# Changing a nanobody at its interface with a DUF7455 protein

The target was a DUF7455 domain-containing protein from Microbacterium.

Target sequence: MVPNADAPIEHVPSRLTSQDRCDACGAQAYIAATVNGSELLYCAHHGRRFAPRLRPLASRWTDETQRLGT

Starting nanobody, numbered sequentially rather than by an antibody scheme: EVQLVESGGGLVQPGGSLRLSCAASRFTSNIRRLYWVRQAPGKGLEWVSEIRVSRNSKKYPDSVKGRFTISRDNAKNTLYLQMNSLRPEDTAVYYCAARRYSEGLPVNPLDFDYRGQGTLVTVSS

Here is the predicted structure of the unmutated complex.
């Protein structure tokens, strides 16, 4: 069965809220990375800048930056 | 700058409880996370509790989850660690520690901006 390309946009509850602050600058976080059991939080800017170094080390990577585009 | 002083360590029997205190000279707005960490004899530093300040959310590794509780009293600039059901493997020097907001990449997850001198906890019969 072929997926329907026109399916309604699914609203997935956000894991990050305005209370989640970037560990680098304190702006709202849109990226969470689990490294060695510790959850690090980043805004879109710092998340993008650190991703080449952090993402290979992360056991979990959550990217909610699409919320900025919508 | 921020100074941290731990107290409340001592000798306790297995299954016992202790509450550690960490007096801070101040908790400034640039502090983003507060921790308890420990170092057992002959071992490296181990994270045992974390508060994310902006959210007041708390986290624990599986080794202490359900037995240890981190808390703080902002009016007193004090961080606490309640330790219950203590085991001999919990014997360690316990430190409170803090991280501030920083553009430094956290390649050393146990490299803190501030750390106290520690308080010894010995769990032995």
């Amino acid at each position: 069965m072929v997926p329907n390309a026109d399916a309604p946009i699914e609203h997935v509850p956000s894991r990050l809220t305005s209370q989640d602050r970037c560990d680098a600058c304190g702006a709202q976080a849109y990226i969470a990375a689990t490294v060695n059991g510790s959850e690090l939080l980043y805004c879109a800017h710092h998340g993008r800048r650190f991703a080449p170094r952090l993402r290979p080390l992360a056991s979990r990577w959550t990217d909610e930056t699409q919320r900025l585009g919508t | 700058e921020v100074q941290l002083v731990e107290s409340g360590g001592g000798l306790v029997q297995p299954g016992g409880s202790l509450r550690l205190s960490c007096a801070a000279s101040r908790f400034t707005s640039n502090i983003r996370r507060l921790y308890w960490v420990r170092q057992a004899p002959g071992k490296g530093l181990e994270w045992v509790s974390e508060i994310r300040v902006s959210r007041n959310s708390k986290k624990y590794p599986d080794s202490v989850k359900g037995r240890f509780t981190i808390s703080r009293d902002n009016a007193k600039n004090t961080l606490y660690l309640q330790m219950n059901s203590l085991r001999p493997e919990d014997t360690a020097v316990y430190y409170c520690a803090a991280r501030r907001y920083s553009e430094g990449l956290p390649v050393n997850p146990l490299d803190f901006d501030y750390r106290g001198q520690g308080t010894l906890v010995t769990v032995s019969s």

All structures and binding outcomes here were computational predictions, and none was measured.

## CDR1 and CDR3 at the target's D23 loop

Trial 1 made R33M/Y101I, and the predicted complex was about as tight as with the parent sequence, the best design so far. In CDR1, M33 lost arginine's salt bridge to target D23 and its hydrogen bond to the target E39 backbone, but binder R52 picked up both, perhaps compensating. In CDR3, I101 touched target A24 and C25, where tyrosine had covered C22, D23, A24 and G26. Neither change was kept.

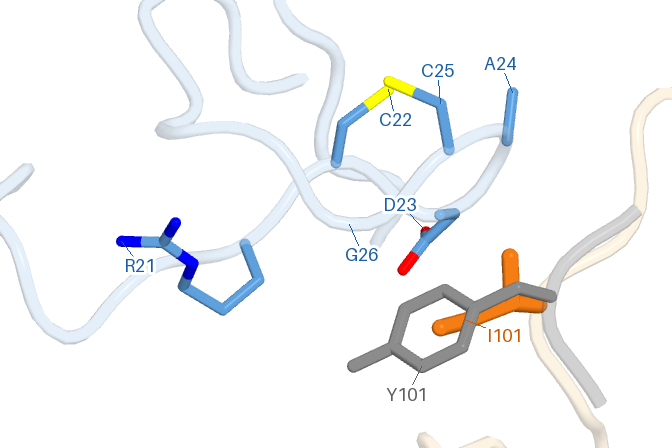
Y101I beside target residues R21 to G26, with the old side chain gray, the new one orange and the target blue. Only one of the repeated predictions is pictured each time, with dashes for its possible hydrogen bonds; the text goes by what most predictions agree on, which may be fewer bonds.

## The charged side chains of CDR2 and CDR3

The R55K/N56G/E103L variant of trial 2 brought no predicted gain or loss and was set aside. In CDR2, K55 preserved the salt bridge to target D20, while position 56 had no stable contact either way. L103 still lay against target H46 but gave up glutamate's hydrogen bond to it and the salt bridge to target R49, suggesting that these bonds were dispensable.

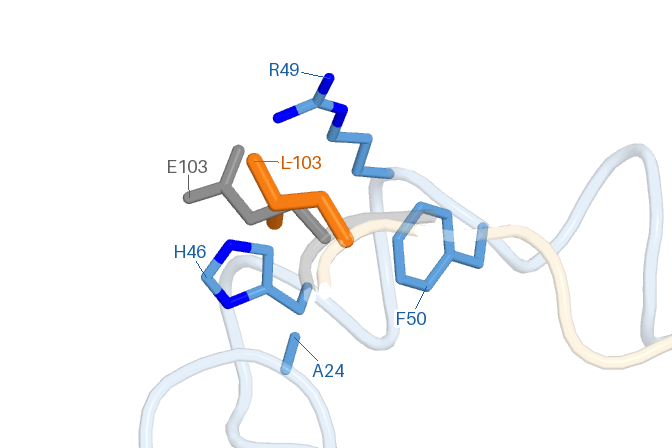
E103L with target A24, H46, R49 and F50.

In trial 3, predicted binding after R52H/E103D was reduced, and the pair was dropped. R52 had paired with target E39 and rested on L41, while E103 had reached the target helix at H46 and R49. The variant could not be placed reliably, so it is only an inference that the shorter side chains fell short of their partners.

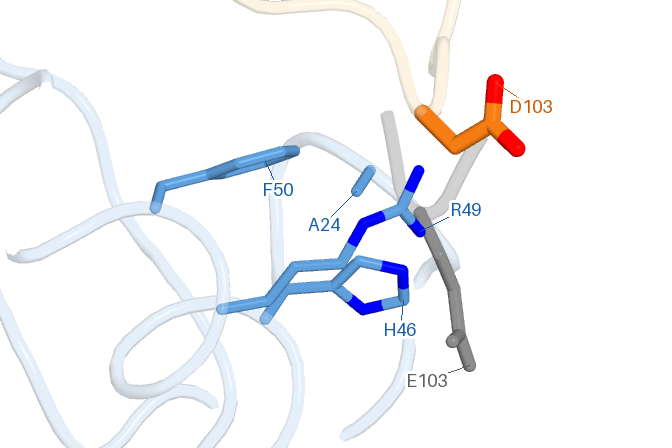
E103D near target H46, R49 and F50.

Trial 4 introduced R55K/P106I/V107I, and the complex was predicted to be tighter, making this the new parent sequence. K55 kept arginine's contacts with target Q19 and D20. I106 only grazed target L40 and Y42, where proline had packed against L40, and binder E103 lost its packing on target H46. Unlike valine, I107 brushed a largely hydrophobic target patch of V35, N36, L40, L54 and L57. That extra reach may have helped, though it was not tested alone.

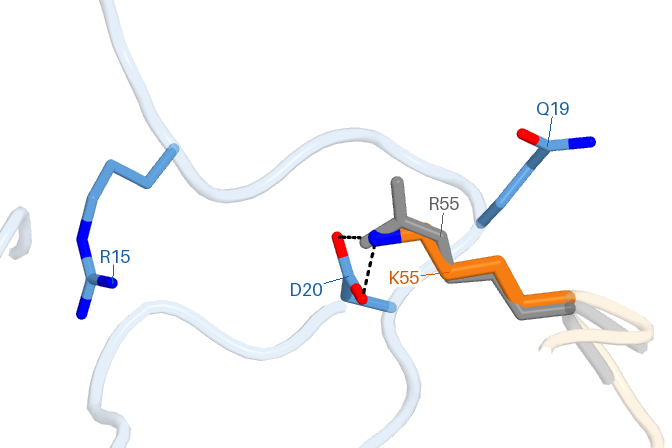
R55K with target R15, Q19 and D20.

## Around target D23 and the H46–F50 helix

The R32H/G104E variant of trial 5 was predicted to bind better and became the parent sequence. R32 had formed a salt bridge with target D23 and hydrogen-bonded to its backbone; H32 packed against D23 and hydrogen-bonded to it without the bridge. Binder position 104 skimmed target F50 both before and after. These contacts did not readily explain the gain.

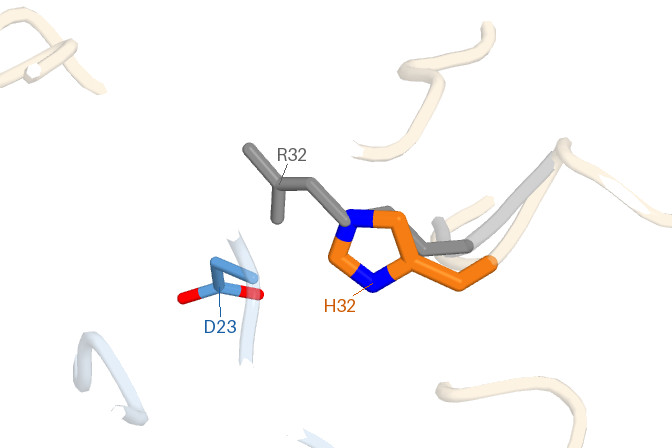
R32H beside target D23.

In trial 6, computed binding after E103D/I106V was essentially unchanged, so the parent sequence stood. The shorter D103 retained a backbone hydrogen bond with target R49 but lost the salt bridge and the contacts with H46. V106 touched target L40 and Y42 as lightly as isoleucine had. Neither position seemed to need the extra carbon.

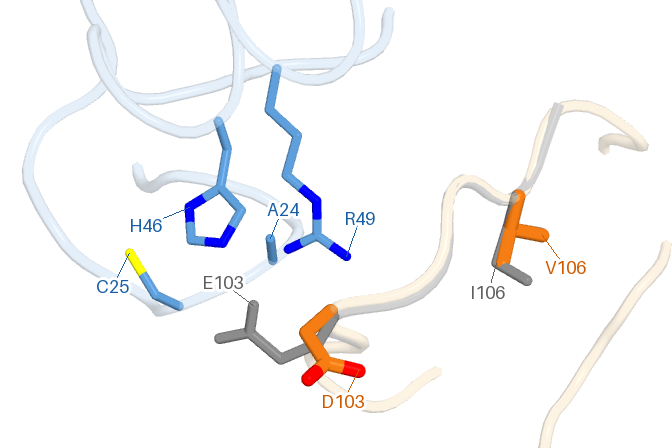
E103D/I106V with target A24, C25, H46 and R49.

Trial 7 made Y101T, and the modelled complex was about as tight as before. Threonine touched target D23 and A24 in place of tyrosine's broader cover of C22, D23, C25 and G26, and binder K59 gained a salt bridge to target E39. The aromatic ring appeared replaceable, but the change was not carried forward.

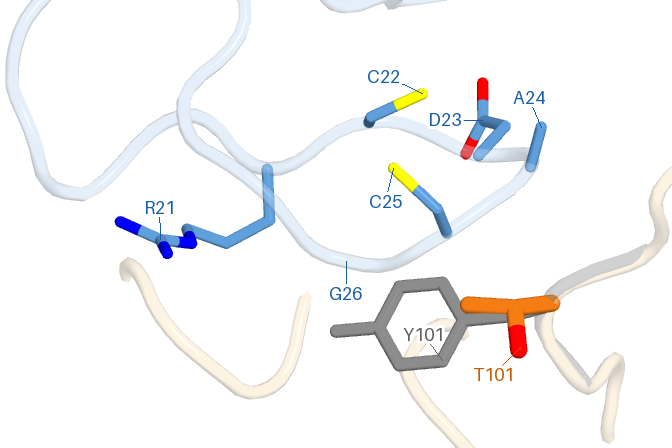
Y101T against target residues R21 to G26.

The R33N/R52Y/I107V variant of trial 8 was predicted to bind far worse and was dropped. In the parent sequence, R33 paired with target D23, R52 now paired with target D20, and I107 rested on target L57. The variant had no dependable pose. Removing two positive charges that faced acidic residues was a plausible cause, though the effect of I107V could not be separated.

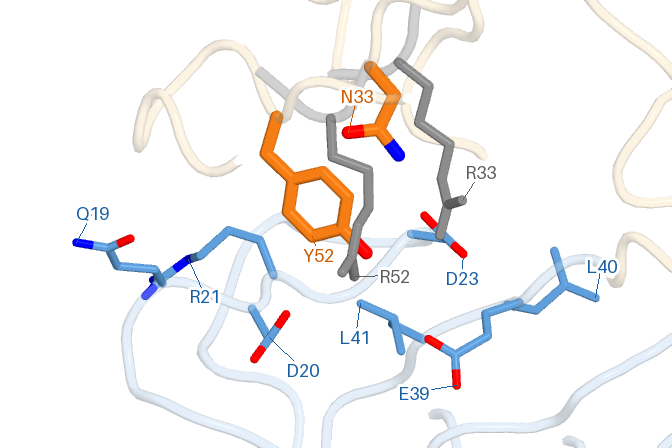
R33N/R52Y with target residues including D20, D23, E39 and L41.

## Along the CDR3 loop

In trial 9, predicted binding after S102M was about the same, and serine stayed. S102 had made a backbone-to-backbone hydrogen bond with target D23. M102 bonded this way to both D23 and A24, while binder Y101 gained contact with target R21. Main-chain bonds need no particular side chain, which probably explained the tolerance.

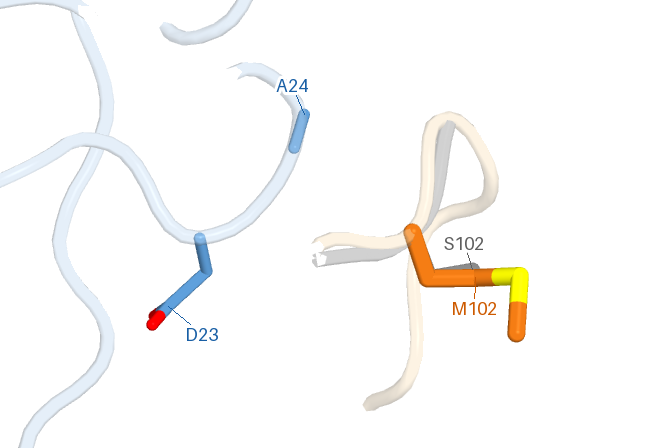
S102M beside target D23 and A24.

Trial 10 restored proline with I106P, and the predicted complex was no different in strength. P106 packed against target L40, which isoleucine had only grazed, and binder I107 gained a backbone hydrogen bond with target N36. The parent sequence kept I106, although this reversal suggested that P106I had contributed little in trial 4.

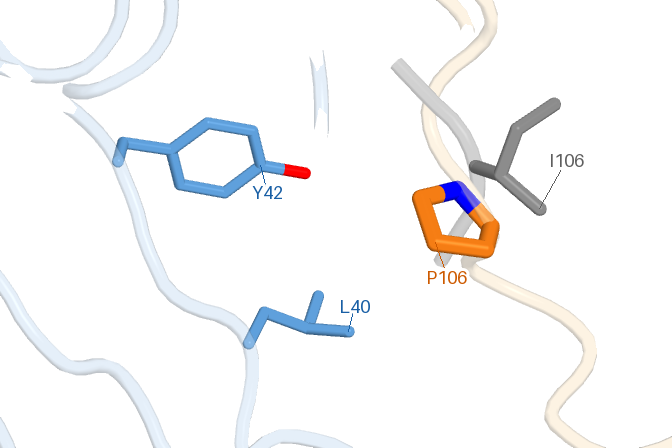
I106P with target L40 and Y42.

The N56G/E103D variant of trial 11 showed neither gain nor loss in the prediction and was not kept. Position 56 still lacked a steady partner. D103 traded glutamate's bonds to target H46 and R49 for faint contacts in the same area, while binder I107 settled against target V35. Once more, the salt bridge to the helix seemed to matter little.

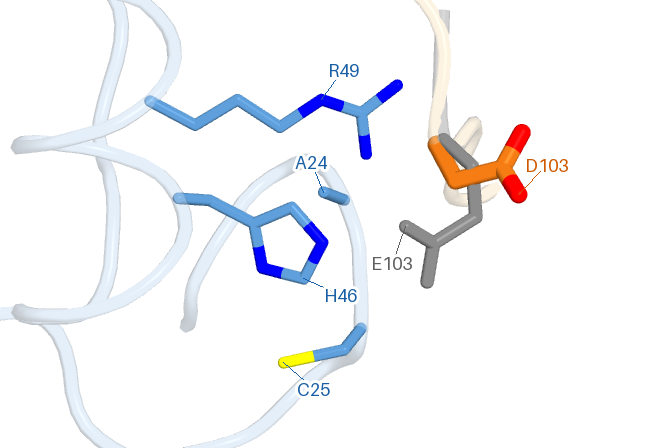
E103D with target A24, C25, H46 and R49.

## The target's Q19–G26 loop and the edges of the interface

In trial 12, predicted binding after R52Q/Y101R was reduced, and both changes were discarded. Neutral Q52 lost the salt bridge to target D20 and only brushed D20, E39 and L41. R101 still lay along the target loop and hydrogen-bonded to the backbone of C22. Since position 101 had tolerated other residues, the lost bridge was the likelier cause, though unproven.

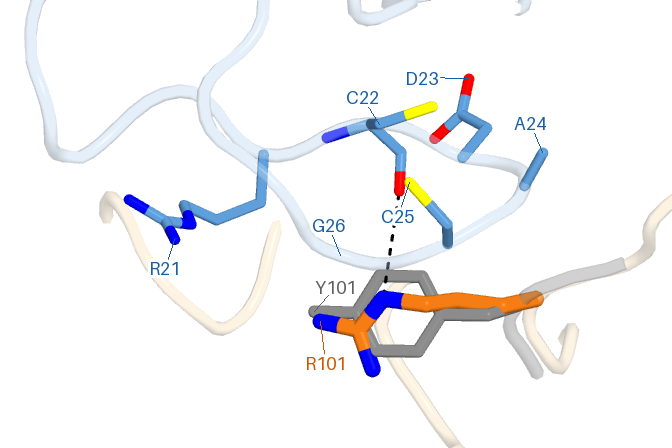
Y101R along target residues R21 to G26.

Trial 13 made H32K alone, and the complex was predicted to be looser, so histidine stayed. H32 had packed against target D23 and hydrogen-bonded to it. Lysine kept the packing, bonded to the D23 backbone and added a salt bridge, so the contacts did not explain the loss. Perhaps a flexible positive side chain next to binder R33 cost more than the bridge returned.

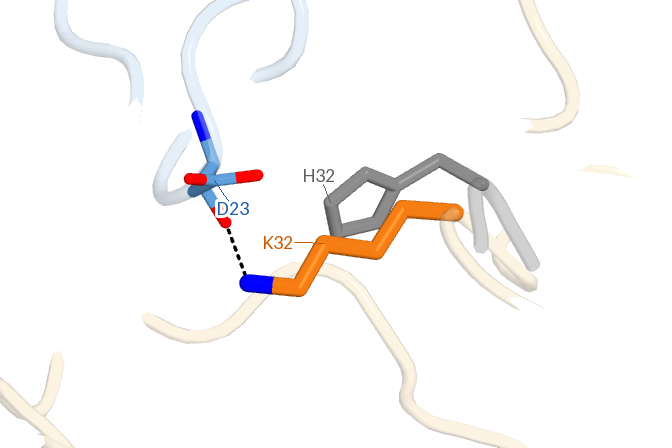
H32K beside target D23.

The D111Y variant of trial 14 was predicted to bind better and became the parent sequence. Neither residue at this CDR3 position made a lasting contact with the target, leaving the gain without a direct explanation. Removing a negative charge may have suited the acidic site, or tyrosine may have steadied the loop.

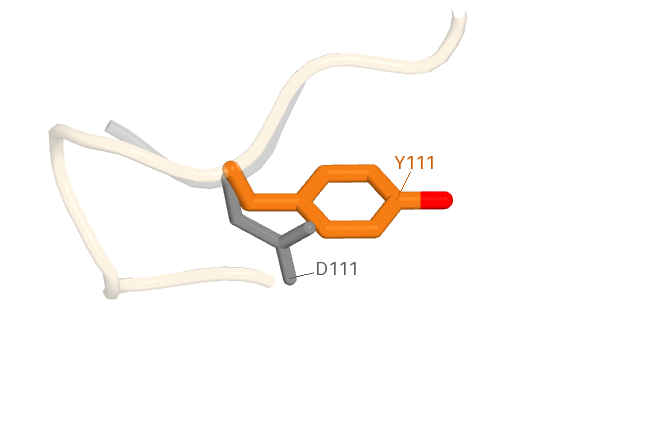
D111Y, with no target residue close enough to be drawn.

In trial 15, computed binding after N30S/H32A/S54A/N56G improved, and all four changes entered the parent sequence. A32 lost histidine's hydrogen bond and scarcely reached target D23. A54 stayed against target R21 but lost serine's bond to the Q19 backbone. Positions 30 and 56 had no stable contacts, and binder I107 gained packing on target V35. Smaller side chains may have let the loops settle better, but no single change could be credited.

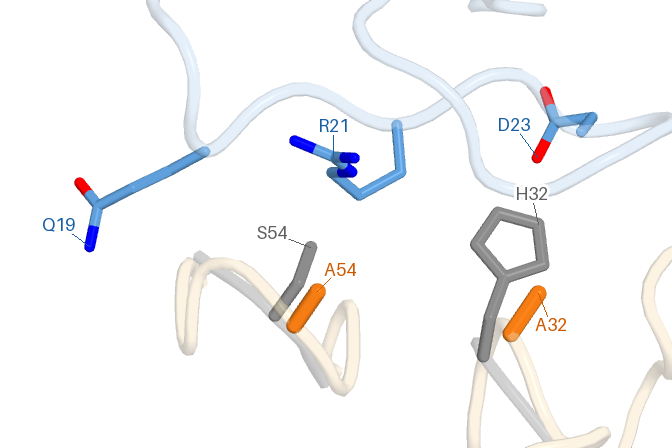
H32A/S54A with target Q19, R21 and D23.

## CDR3 packing and its neighbours in CDR1 and CDR2

Trial 16 introduced R52H/S102W/L105W, and the predicted complex was far looser, so the parent sequence stood. R52 had paired with target D20, S102 had bonded to the target D23 backbone, and L105 had nestled among target Y42, F50, R53 and L54. No reliable arrangement emerged for the variant. Lost charge, crowding by tryptophan, or both could have been responsible.

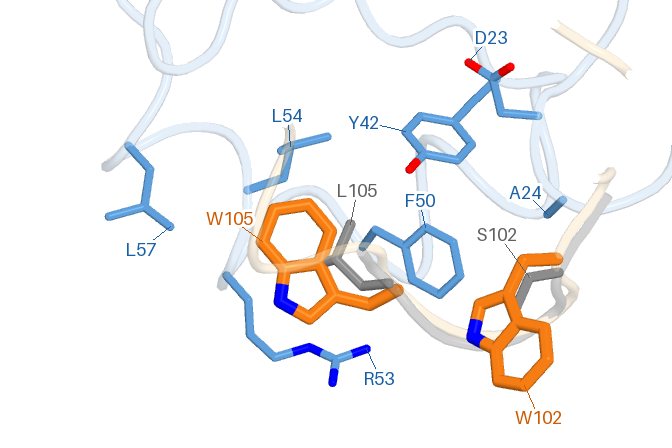
S102W/L105W with target residues including D23, Y42, F50, R53 and L54.

The Y101W variant of trial 17 was predicted to bind worse and was dropped. Tryptophan kept tyrosine's contacts with target C22, D23 and G26 and added R21, but binder I107 lost its packing on target V35. Given that smaller residues had been tolerated here, the larger ring may have nudged CDR3 out of position.

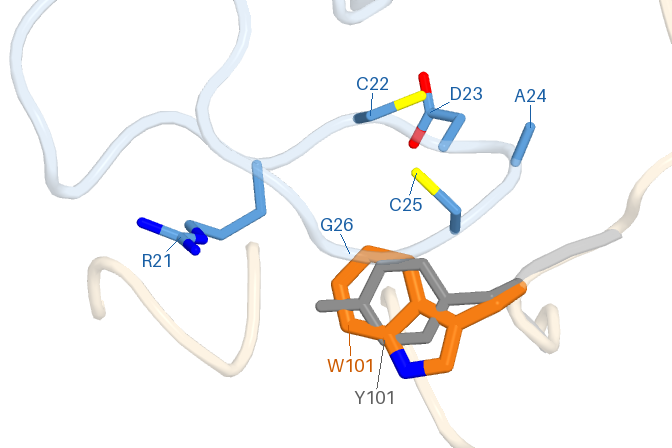
Y101W against target residues R21 to G26.

In trial 18, predicted binding after A32W/K55R/Y101H/I106W fell sharply, and nothing was kept. W32 reached target R21, C22 and G26, where alanine had only skimmed D23, and H101 shifted to target D23, A24 and C25. R55 added a hydrogen bond to target T17, and W106 pressed on target L40, while binder L105 lost target Y42. The added bulk may have disturbed the fit despite the new contacts.

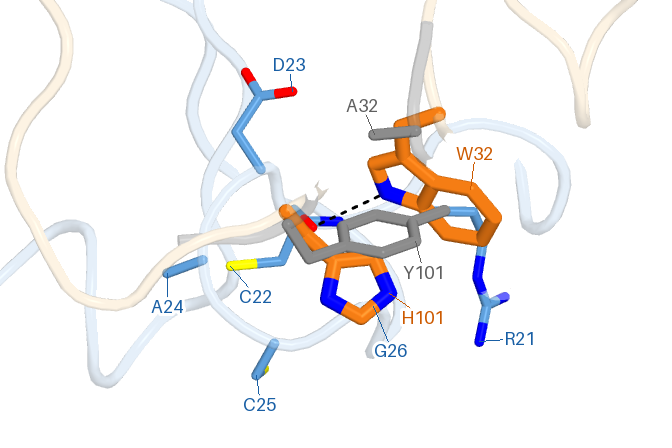
A32W/Y101H around target residues R21 to G26.

Trial 19 made K55L, and the complex was expected to be looser than with the parent sequence, so lysine stayed. Leucine still touched target Q19 but lost both the packing and the salt bridge with D20, and binder I107 came away from target V35. Because arginine and lysine had both formed that bridge, positive charge was probably what mattered here.

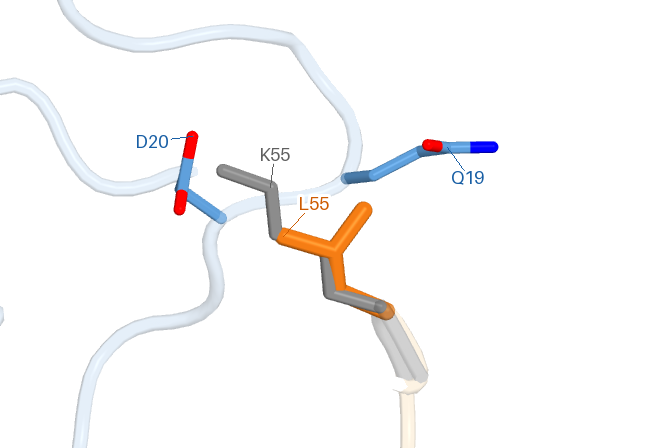
K55L beside target Q19 and D20.

## The whole interface

The best design came from trial 15 and was predicted to bind far better than the starting nanobody. Relative to that start, it carried N30S/R32A/S54A/R55K/N56G/G104E/P106I/V107I/D111Y.

Final sequence: EVQLVESGGGLVQPGGSLRLSCAASRFTSSIARLYWVRQAPGKGLEWVSEIRVAKGSKKYPDSVKGRFTISRDNAKNTLYLQMNSLRPEDTAVYYCAARRYSEELIINPLYFDYRGQGTLVTVSS

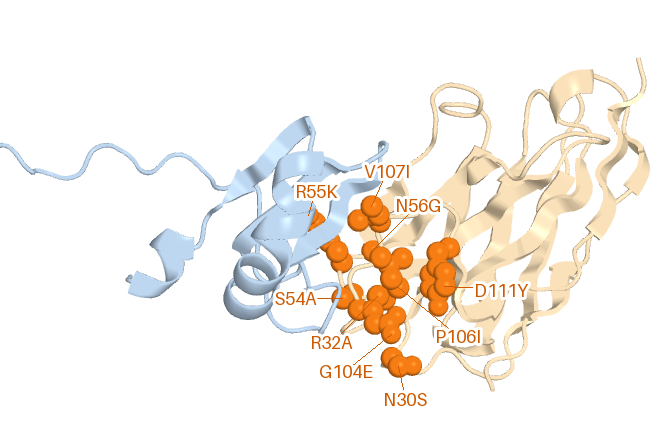
The final complex, with the target pale blue, the binder pale orange and side chains that differ from the start as orange spheres.

The predictions favored positive side chains facing the target's acidic loop: binder R33 at D23, and binder R52 and K55 at D20. Only position 55 was tested alone, but every variant that replaced R52 fared worse, and losing R33 was tolerated when R52 took over its contacts.

In CDR3, they favored medium-sized hydrophobic side chains, with L105 among target Y42, F50, R53 and L54, and I107 on target V35. Tyrosine was preferred to aspartate at 111 despite making no steady contact. Position 102 bonded through its backbone, while 101, 103 and 106 accepted some residues of similar or smaller size.

The changes to avoid were loss of the positive charges facing target D20, lysine at binder position 32, and tryptophan at the interface, which fared worse alone at 101 and in both combinations that included it.